Reshaping a nanobody against a cytochrome c5 family protein

The surface covered by this nanobody lay across helices and a C-terminal loop of a Burkholderiales cytochrome c5 family protein, where greasy side chains sat among charged ones. All structures and binding effects here were model predictions, so experiments might show something different.

Target sequence (possibly a single domain): MTKTQSRPSISPQSITAFSPFWCGVTLAALSALTACQQPAEPGPQDEARAEQLRPQSAALAEKYERSCMVCHSRIAANAPLTGFAPAWKARLEKGMETLVRNAQQGLGSMPPGGQCADCTTEELRALVVFMAHDH

Starting nanobody: EVQLVESGGGVVQPGGSLRLSCVASRIDFSRSILAWYRQTPGNQRDWLATITSRGTASYADSVKGRFTVSRDNAKNTVYLQMNSLRPEDTALYYCRDMINEYWGQGTLVTVSS

In silico complex, binder last:
Amino acid sequence: MTKTQSRPSISPQSITAFSPFWCGVTLAALSALTACQQPAEPGPQDEARAEQLRPQSAALAEKYERSCMVCHSRIAANAPLTGFAPAWKARLEKGMETLVRNAQQGLGSMPPGGQCADCTTEELRALVVFMAHDH
Amino acid sequence: EVQLVESGGGVVQPGGSLRLSCVASRIDFSRSILAWYRQTPGNQRDWLATITSRGTASYADSVKGRFTVSRDNAKNTVYLQMNSLRPEDTALYYCRDMINEYWGQGTLVTVSS
């Protein structure tokens, strides 16, 4: 008479071994799904594109190149990359005038005027739109 | 090329209301950022309001609380609701595609004093 019914699926070794394995596999599958939903992060191709993009106006492009571009074309600067729409999406939801005001006054490591001392408010607005657009 | 057509301008008494419309064509309206400006003779165009593709609005201090920008993506149209109009609101009103840097032809608003 054996309660240890030698072939029940409840043998301590069988049950114990499979239970952790199933949890690991399930977690791995959930991790893959979670990875598909993670926010997009910029890569080398996004940085190369940011370095190529310019405003259509030659005058605005000159100001951009000597100011905003210094930080907004490099991942290492920790500023949202020009033309990388995922980085700008949440910022745009705060409103365009808020972004322009932040550029004028400075925000965190972004200096006042974005280092463009001779940019008008309208030029700053145009530059913010230019950088935020998914070219 | 982008086309922006403003309408709804006219003559209104002080304290009155007008609603301007701007119909856009040949743009990706679902990703557009659109703005309203106005211009008086001898002056630069003044920014009034911007609306993002998701409908987030921003306003110049001079019109905040009186003007409301909105959009209807099904009609490729952006609106400017203007309330409590004053004689100083008299101007040529322009719609602008901020992405492609295009201007409409303008619609005249006259607030008689």
């Amino acid at each position: 008479m054996t309660k240890t019914q030698s072939r029940p699926s409840i043998s301590p070794q069988s049950i114990t071994a499979f239970s952790p394995f199933w949890c690991g596999v399930t977690l791995a599958a959930l991790s893959a799904l979670t990875a598909c939903q993670q926010p997009a992060e910029p890569g080398p191709q996004d940085e190369a594109r940011a370095e190529q993009l310019r405003p259509q106006s030659a005058a605005l492009a000159e100001k951009y190149e000597r100011s905003c571009m210094v930080c907004h074309s490099r991942i290492a600067a920790n500023a949202p990359l020009t033309g990388f729409a995922p980085a700008w999406k949440a910022r745009l939801e705060k409103g365009m005038e808020t972004l322009v005001r932040n550029a004028q006054q400075g925000l965190g490591s972004m200096p006042p005027g974005g280092q463009c001392a001779d940019c008008t408010t309208e030029e700053l607005r145009a530059l913010v739109v230019f950088m935020a657009h998914d070219h | 090329e982008v086309q922006l057509v403003e309408s709804g301008g006219g003559v209104v008494q002080p304290g009155g209301s007008l609603r301007l419309s701007c119909v856009a064509s040949r743009i990706d309206f679902s990703r557009s950022i659109l703005a309203w400006y106005r211009q008086t003779p001898g002056n630069q165009r003044d920014w009034l309001a911007t609306i993002t593709s998701r409908g987030t609005a921003s306003y110049a201090d001079s019109v905040k609380g009186r003007f409301t920008v909105s959009r209807d993506n099904a009609k490729n149209t952006v609106y400017l609701q203007m309330n409590s109009l004053r004689p100083e609101d008299t101007a040529l009103y322009y719609c602008r595609d901020m992405i492609n840097e295009y201007w409409g032809q303008g619609t005249l608003v006259t607030v008689s004093s």

Numbering ran sequentially along each chain, without an antibody scheme. The binder's I33, T50 and M98 rested on a hydrophobic patch formed by the target's M96 and V129, and its Y37 and R96 met the target's E122. Each mutant was made from, and compared with, the best design so far, called the baseline.

Against the target, R96D in CDR3 made for a worse predicted binder. Arginine had formed a salt bridge with the target's E122, which an aspartate would probably repel. The mutant could not be placed reliably.

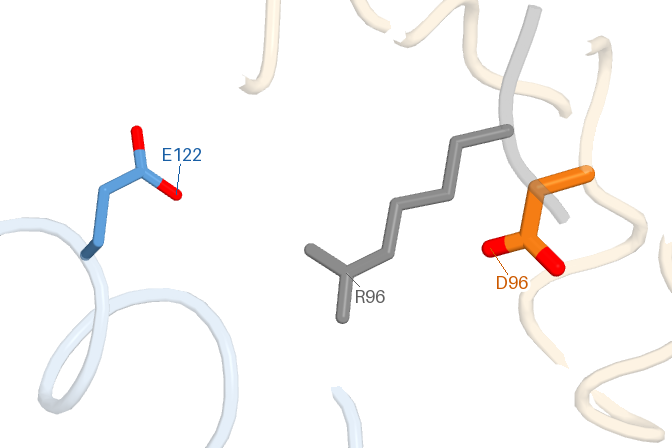
R96D and the target's E122, with the old side chain gray, the new one orange and target residues blue. In every panel, a dashed line is a polar contact in that particular model; the text follows the consensus of the predictions, so the two can differ.

The expectation for I33T, I99T and N100F together was weaker binding. The isoleucines had leaned on the target's M96 and H133, respectively, while N100 grazed its Q56. Threonines offer less hydrophobic surface, but with the pose uncertain, no single substitution could be blamed.

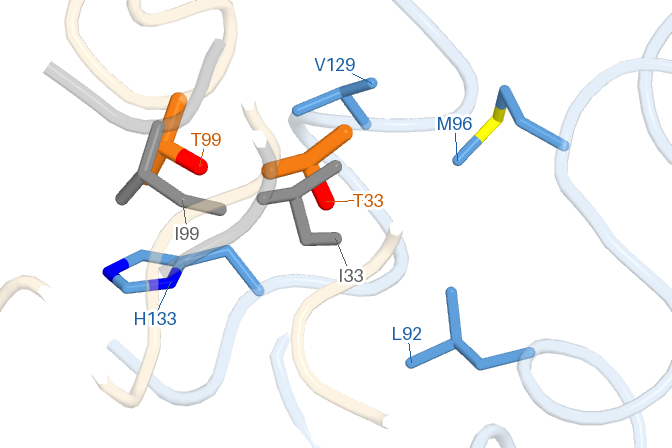
I33T and I99T with the target's L92, M96, V129 and H133.

Binding was modelled for E101K in CDR3, which hurt it. The glutamate had only brushed the target's Q56 and S57, yet reversing its charge left no dependable pose. Such light contacts did not explain the loss.

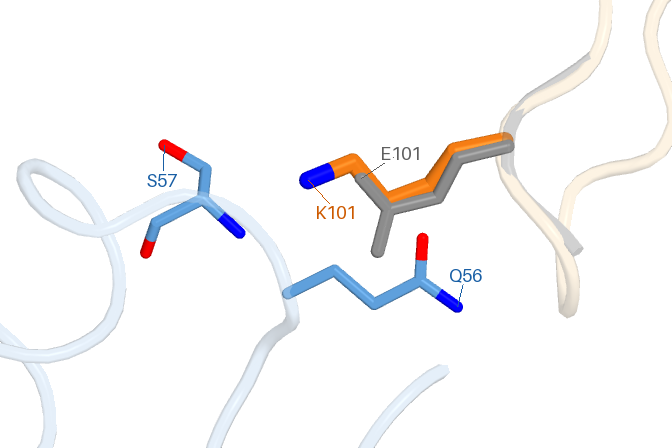
E101K, laid onto the earlier design's pose, with the target's Q56 and S57.

T50L in CDR2 made for a far better predicted binder. Both residues touched the target's M96, but the larger, nonpolar leucine plausibly fitted a methionine better. Elsewhere, the binder's N100 gained a hydrogen bond to the target's Q56, and E101 one to the backbone of S57, although the binder's D61 came near the like-charged E97. T50L entered the baseline.

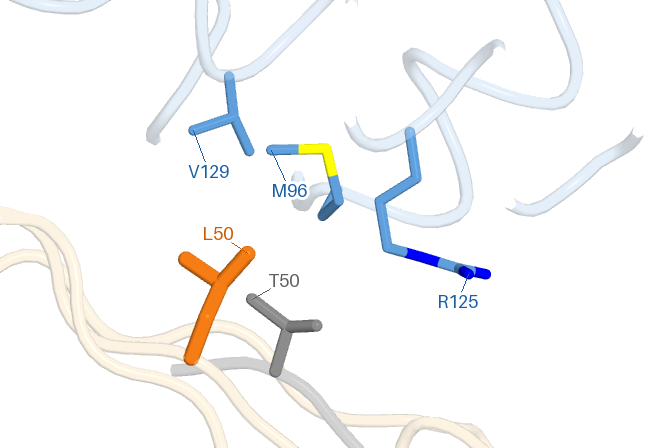
T50L with the target's M96, R125 and V129.

The forecast for S58D in CDR2 was weaker binding. Aspartate kept serine's hydrogen bond to the backbone of the target's M96 and added contact with G95, while the binder's D61 left E97. These changes did not account for the decline.

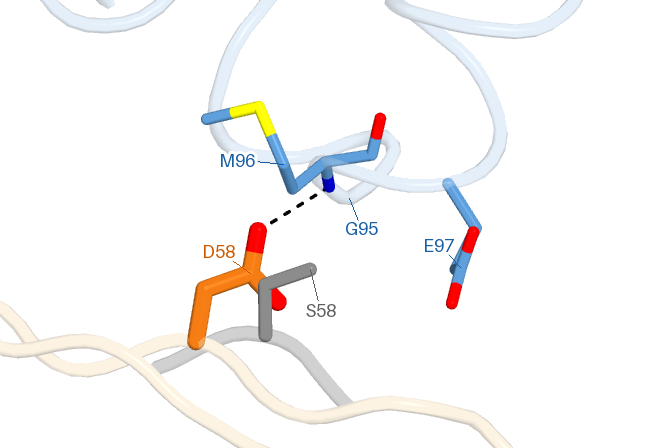
S58D with the target's G95, M96 and E97.

Binding was computed for S58G, R96K and E101D together, which hurt it badly. The original residues had bonded to the target's M96 backbone, E122 and S57 backbone, respectively, and no trustworthy pose remained. Lysine and aspartate preserved charge but shortened reach, which may have mattered, as may the loss of serine's hydroxyl.

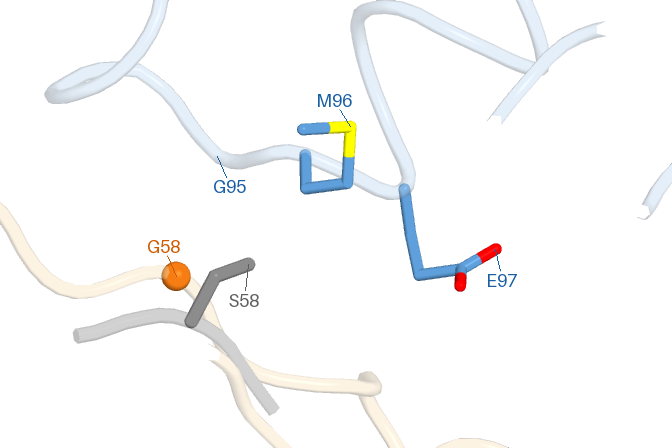
S58G with the target's G95, M96 and E97.

Combining R54V, S58Q and I99K gave a worse predicted binder. Valine gave up a salt bridge to the target's D134, and lysine left H133 to skim Q56, though glutamine bonded to the backbone of L92 and M96. The binder's T52 reached H133, but its L50 lost M96 and its R31 lost bonds to H133 and D134. The cost could not be divided among the substitutions.

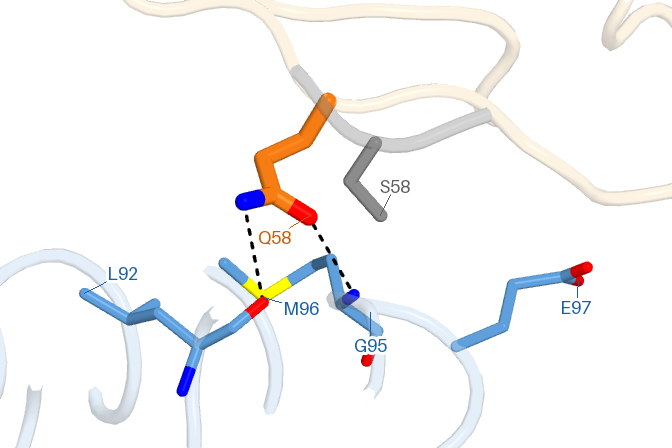
S58Q with the target's L92, G95, M96 and E97.

The prediction for Y59I in CDR2 was essentially unchanged binding. Tyrosine had hardly reached the target's E97 and isoleucine made no lasting contact, suggesting a peripheral position. The binder's R31 came near the target's like-charged R49. The baseline kept Y59.

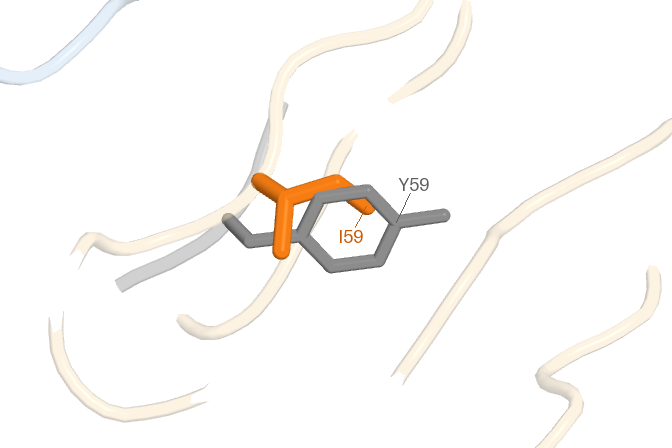
Y59I, with no target residue close enough to draw.

Binding was modelled for R31P in CDR1, which helped it. Proline retained a backbone hydrogen bond to the target's H133 but dropped arginine's bonds to the backbone of D134 and H135. Fewer contacts could not explain a gain, but proline may have stiffened the loop in a useful shape. It was carried forward.

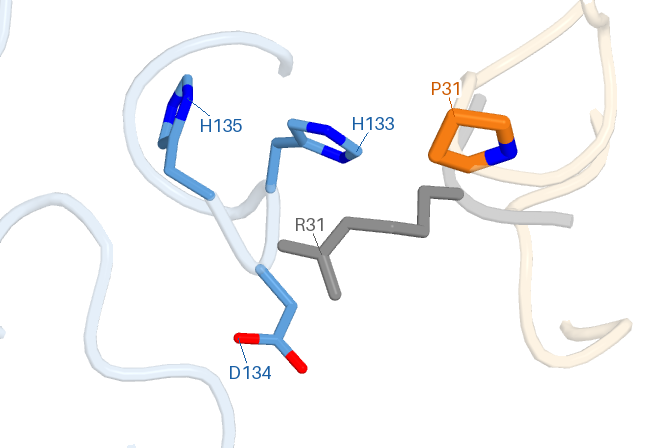
R31P with the target's H133, D134 and H135.

Together, P31K, L50T and S58D made for a worse predicted binder. Lysine formed a salt bridge with the target's D134, threonine still touched M96, and aspartate bonded to the backbone of M96 and E97. However, the binder's I33 lost H133 and its W47 lost M96, while its R54 moved toward K89 and E93. Removing two earlier gains probably outweighed the new polar contacts.

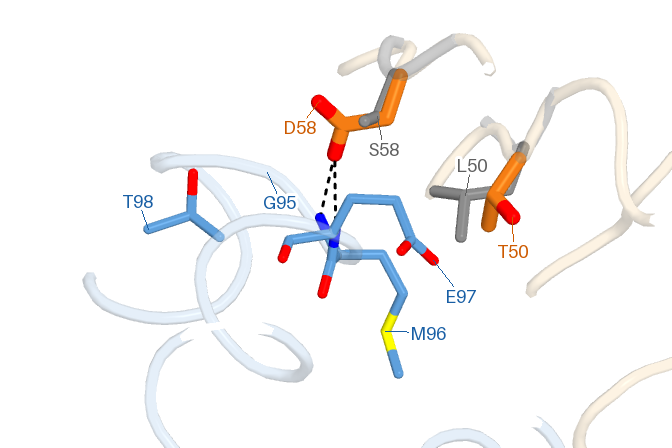
S58D and L50T, with the old binder laid onto the new pose, beside the target's G95, M96, E97 and T98.

I33L, T56W and N100S together were expected to weaken binding sharply. I33 had lain against the target's V129 and H133, T56 had grazed L92, and N100 had bonded to Q56. The mutant found no convincing placement. Altered branching, a bulky ring or a shorter polar side chain could each have been responsible.

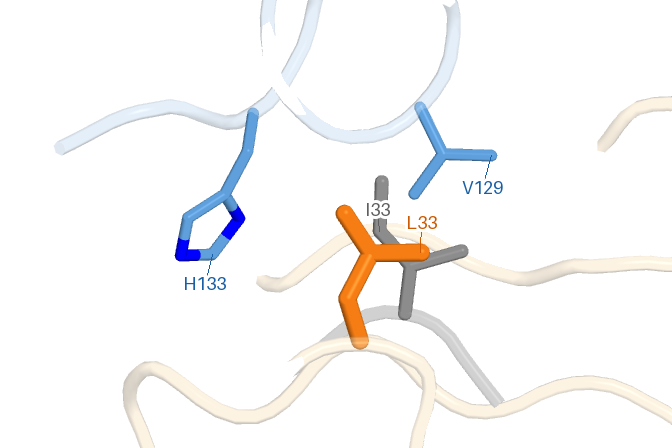
I33L with the target's V129 and H133.

Binding was computed for T56I in CDR2, which helped it. Where threonine had scarcely met the target's L92, isoleucine settled against both L92 and E93, and the binder's E101 gained contact with Q56. A modest hydrophobic extension seemed to suit this edge. T56I joined the baseline.

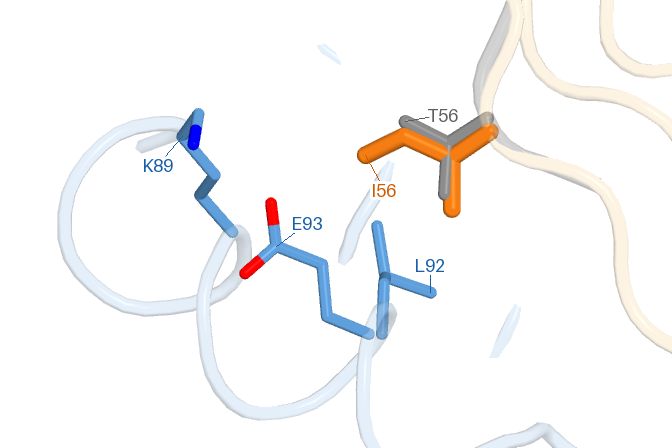
T56I with the target's K89, L92 and E93.

On this baseline, S58D made for a worse predicted binder. Aspartate again kept the bond to the target's M96 backbone and touched G95, but the binder's I56 slipped off L92. That loss may have contributed, though it could not explain the earlier decline with S58D.

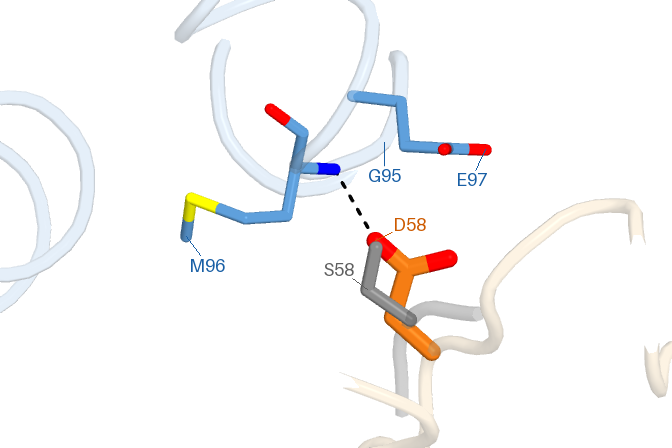
S58D with the target's G95, M96 and E97.

Revisited here, E101K was expected to weaken binding greatly. The glutamate had by now nestled against the target's Q56 and S57 and bonded to the backbone of both. Lysine cannot accept hydrogen bonds as a carboxylate does, a likely reason that the pose became unreliable.

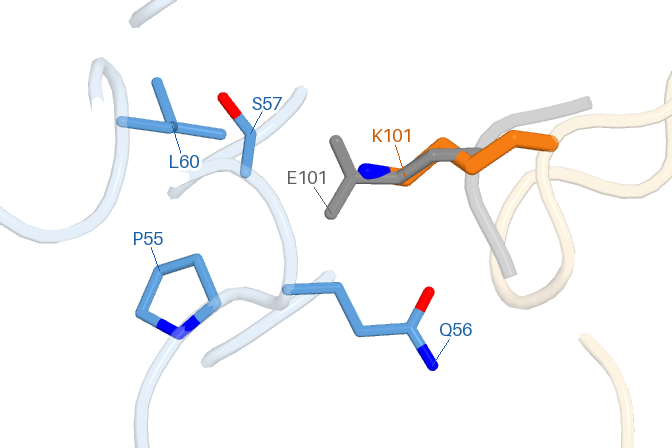
E101K with the target's P55, Q56, S57 and L60.

Binding was modelled for I99G in CDR3, which hurt it severely. Isoleucine had rested on the target's H133, and with glycine the complex could not be positioned with confidence. Glycine presumably removed that support and loosened the loop.

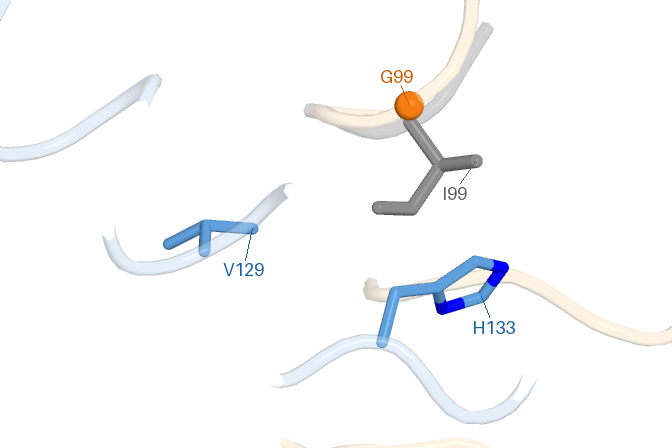
I99G with the target's V129 and H133.

I33V, R54K and S58D together made for a better predicted binder. Valine held on to the target's V129 and H133, lysine traded the D134 salt bridge for a glancing contact, and aspartate touched G95 while bonding to the M96 backbone. The binder's I99 reached H135 and its E101 added a bond to S57, although its I56 lost L92. Since S58D alone had been unfavorable, the gain probably depended on one or both partners. All three were carried forward.

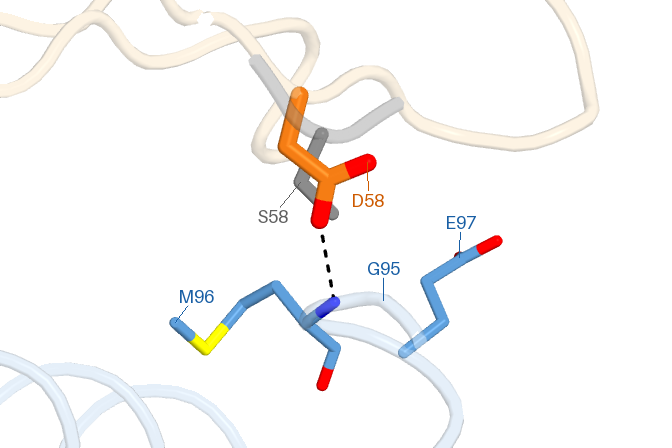
S58D with the target's G95, M96 and E97.

The forecast for R96F was weaker binding. Arginine was by then only brushing the target's E122 and A126, so no salt bridge was at stake. Phenylalanine made no stable contact, and the binder's I99 lost H135. Arginine may still have offered attraction to E122 or helped shape CDR3.

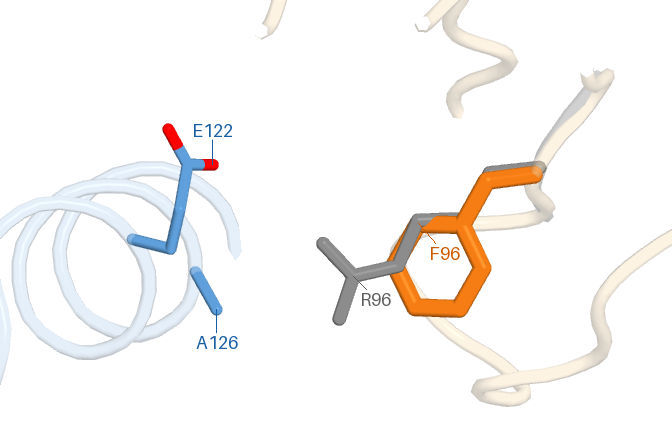
R96F with the target's E122 and A126.

The best design overall therefore carried R31P, I33V, T50L, R54K, T56I and S58D. Its modelled interface was confident, and it was predicted to bind far better than the start.

Final nanobody: EVQLVESGGGVVQPGGSLRLSCVASRIDFSPSVLAWYRQTPGNQRDWLALITSKGIADYADSVKGRFTVSRDNAKNTVYLQMNSLRPEDTALYYCRDMINEYWGQGTLVTVSS

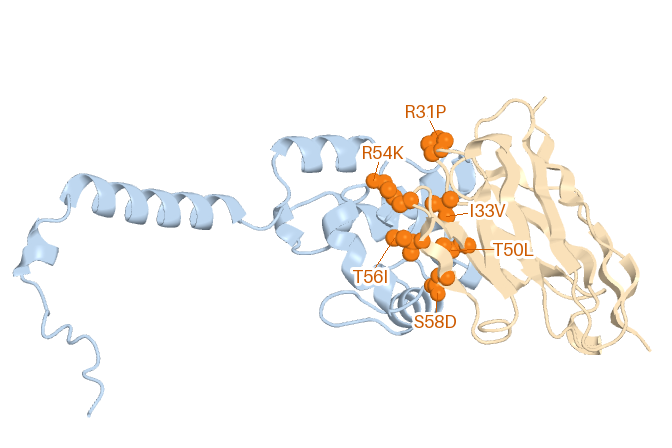
The final complex, with the target pale blue, the binder pale orange and side chains that differ from the start as orange spheres.

The predictions favored a hydrophobic center on the binder: L50 and W47 on the target's M96, M98 on its R125 and V129, a beta-branched aliphatic residue at 33 on V129 and H133, and I99 on H133 and H135. Proline at 31 and isoleucine at 56 each helped at the margins. Polar anchors surrounded this center, with the binder's Y37 bonding to the target's E122, position 58 to its M96 backbone, and N100 and E101 to its Q56–S57 loop.

The predictions argued against lysine at the binder's position 101, glycine at 99, and aspartate or phenylalanine in place of R96. Aspartate at 58 was favored only alongside V33 and K54. Salt bridges to the target's D134 appeared dispensable, so the better course was to preserve the hydrophobic fit and the hydrogen bonds around it before adding charge pairs.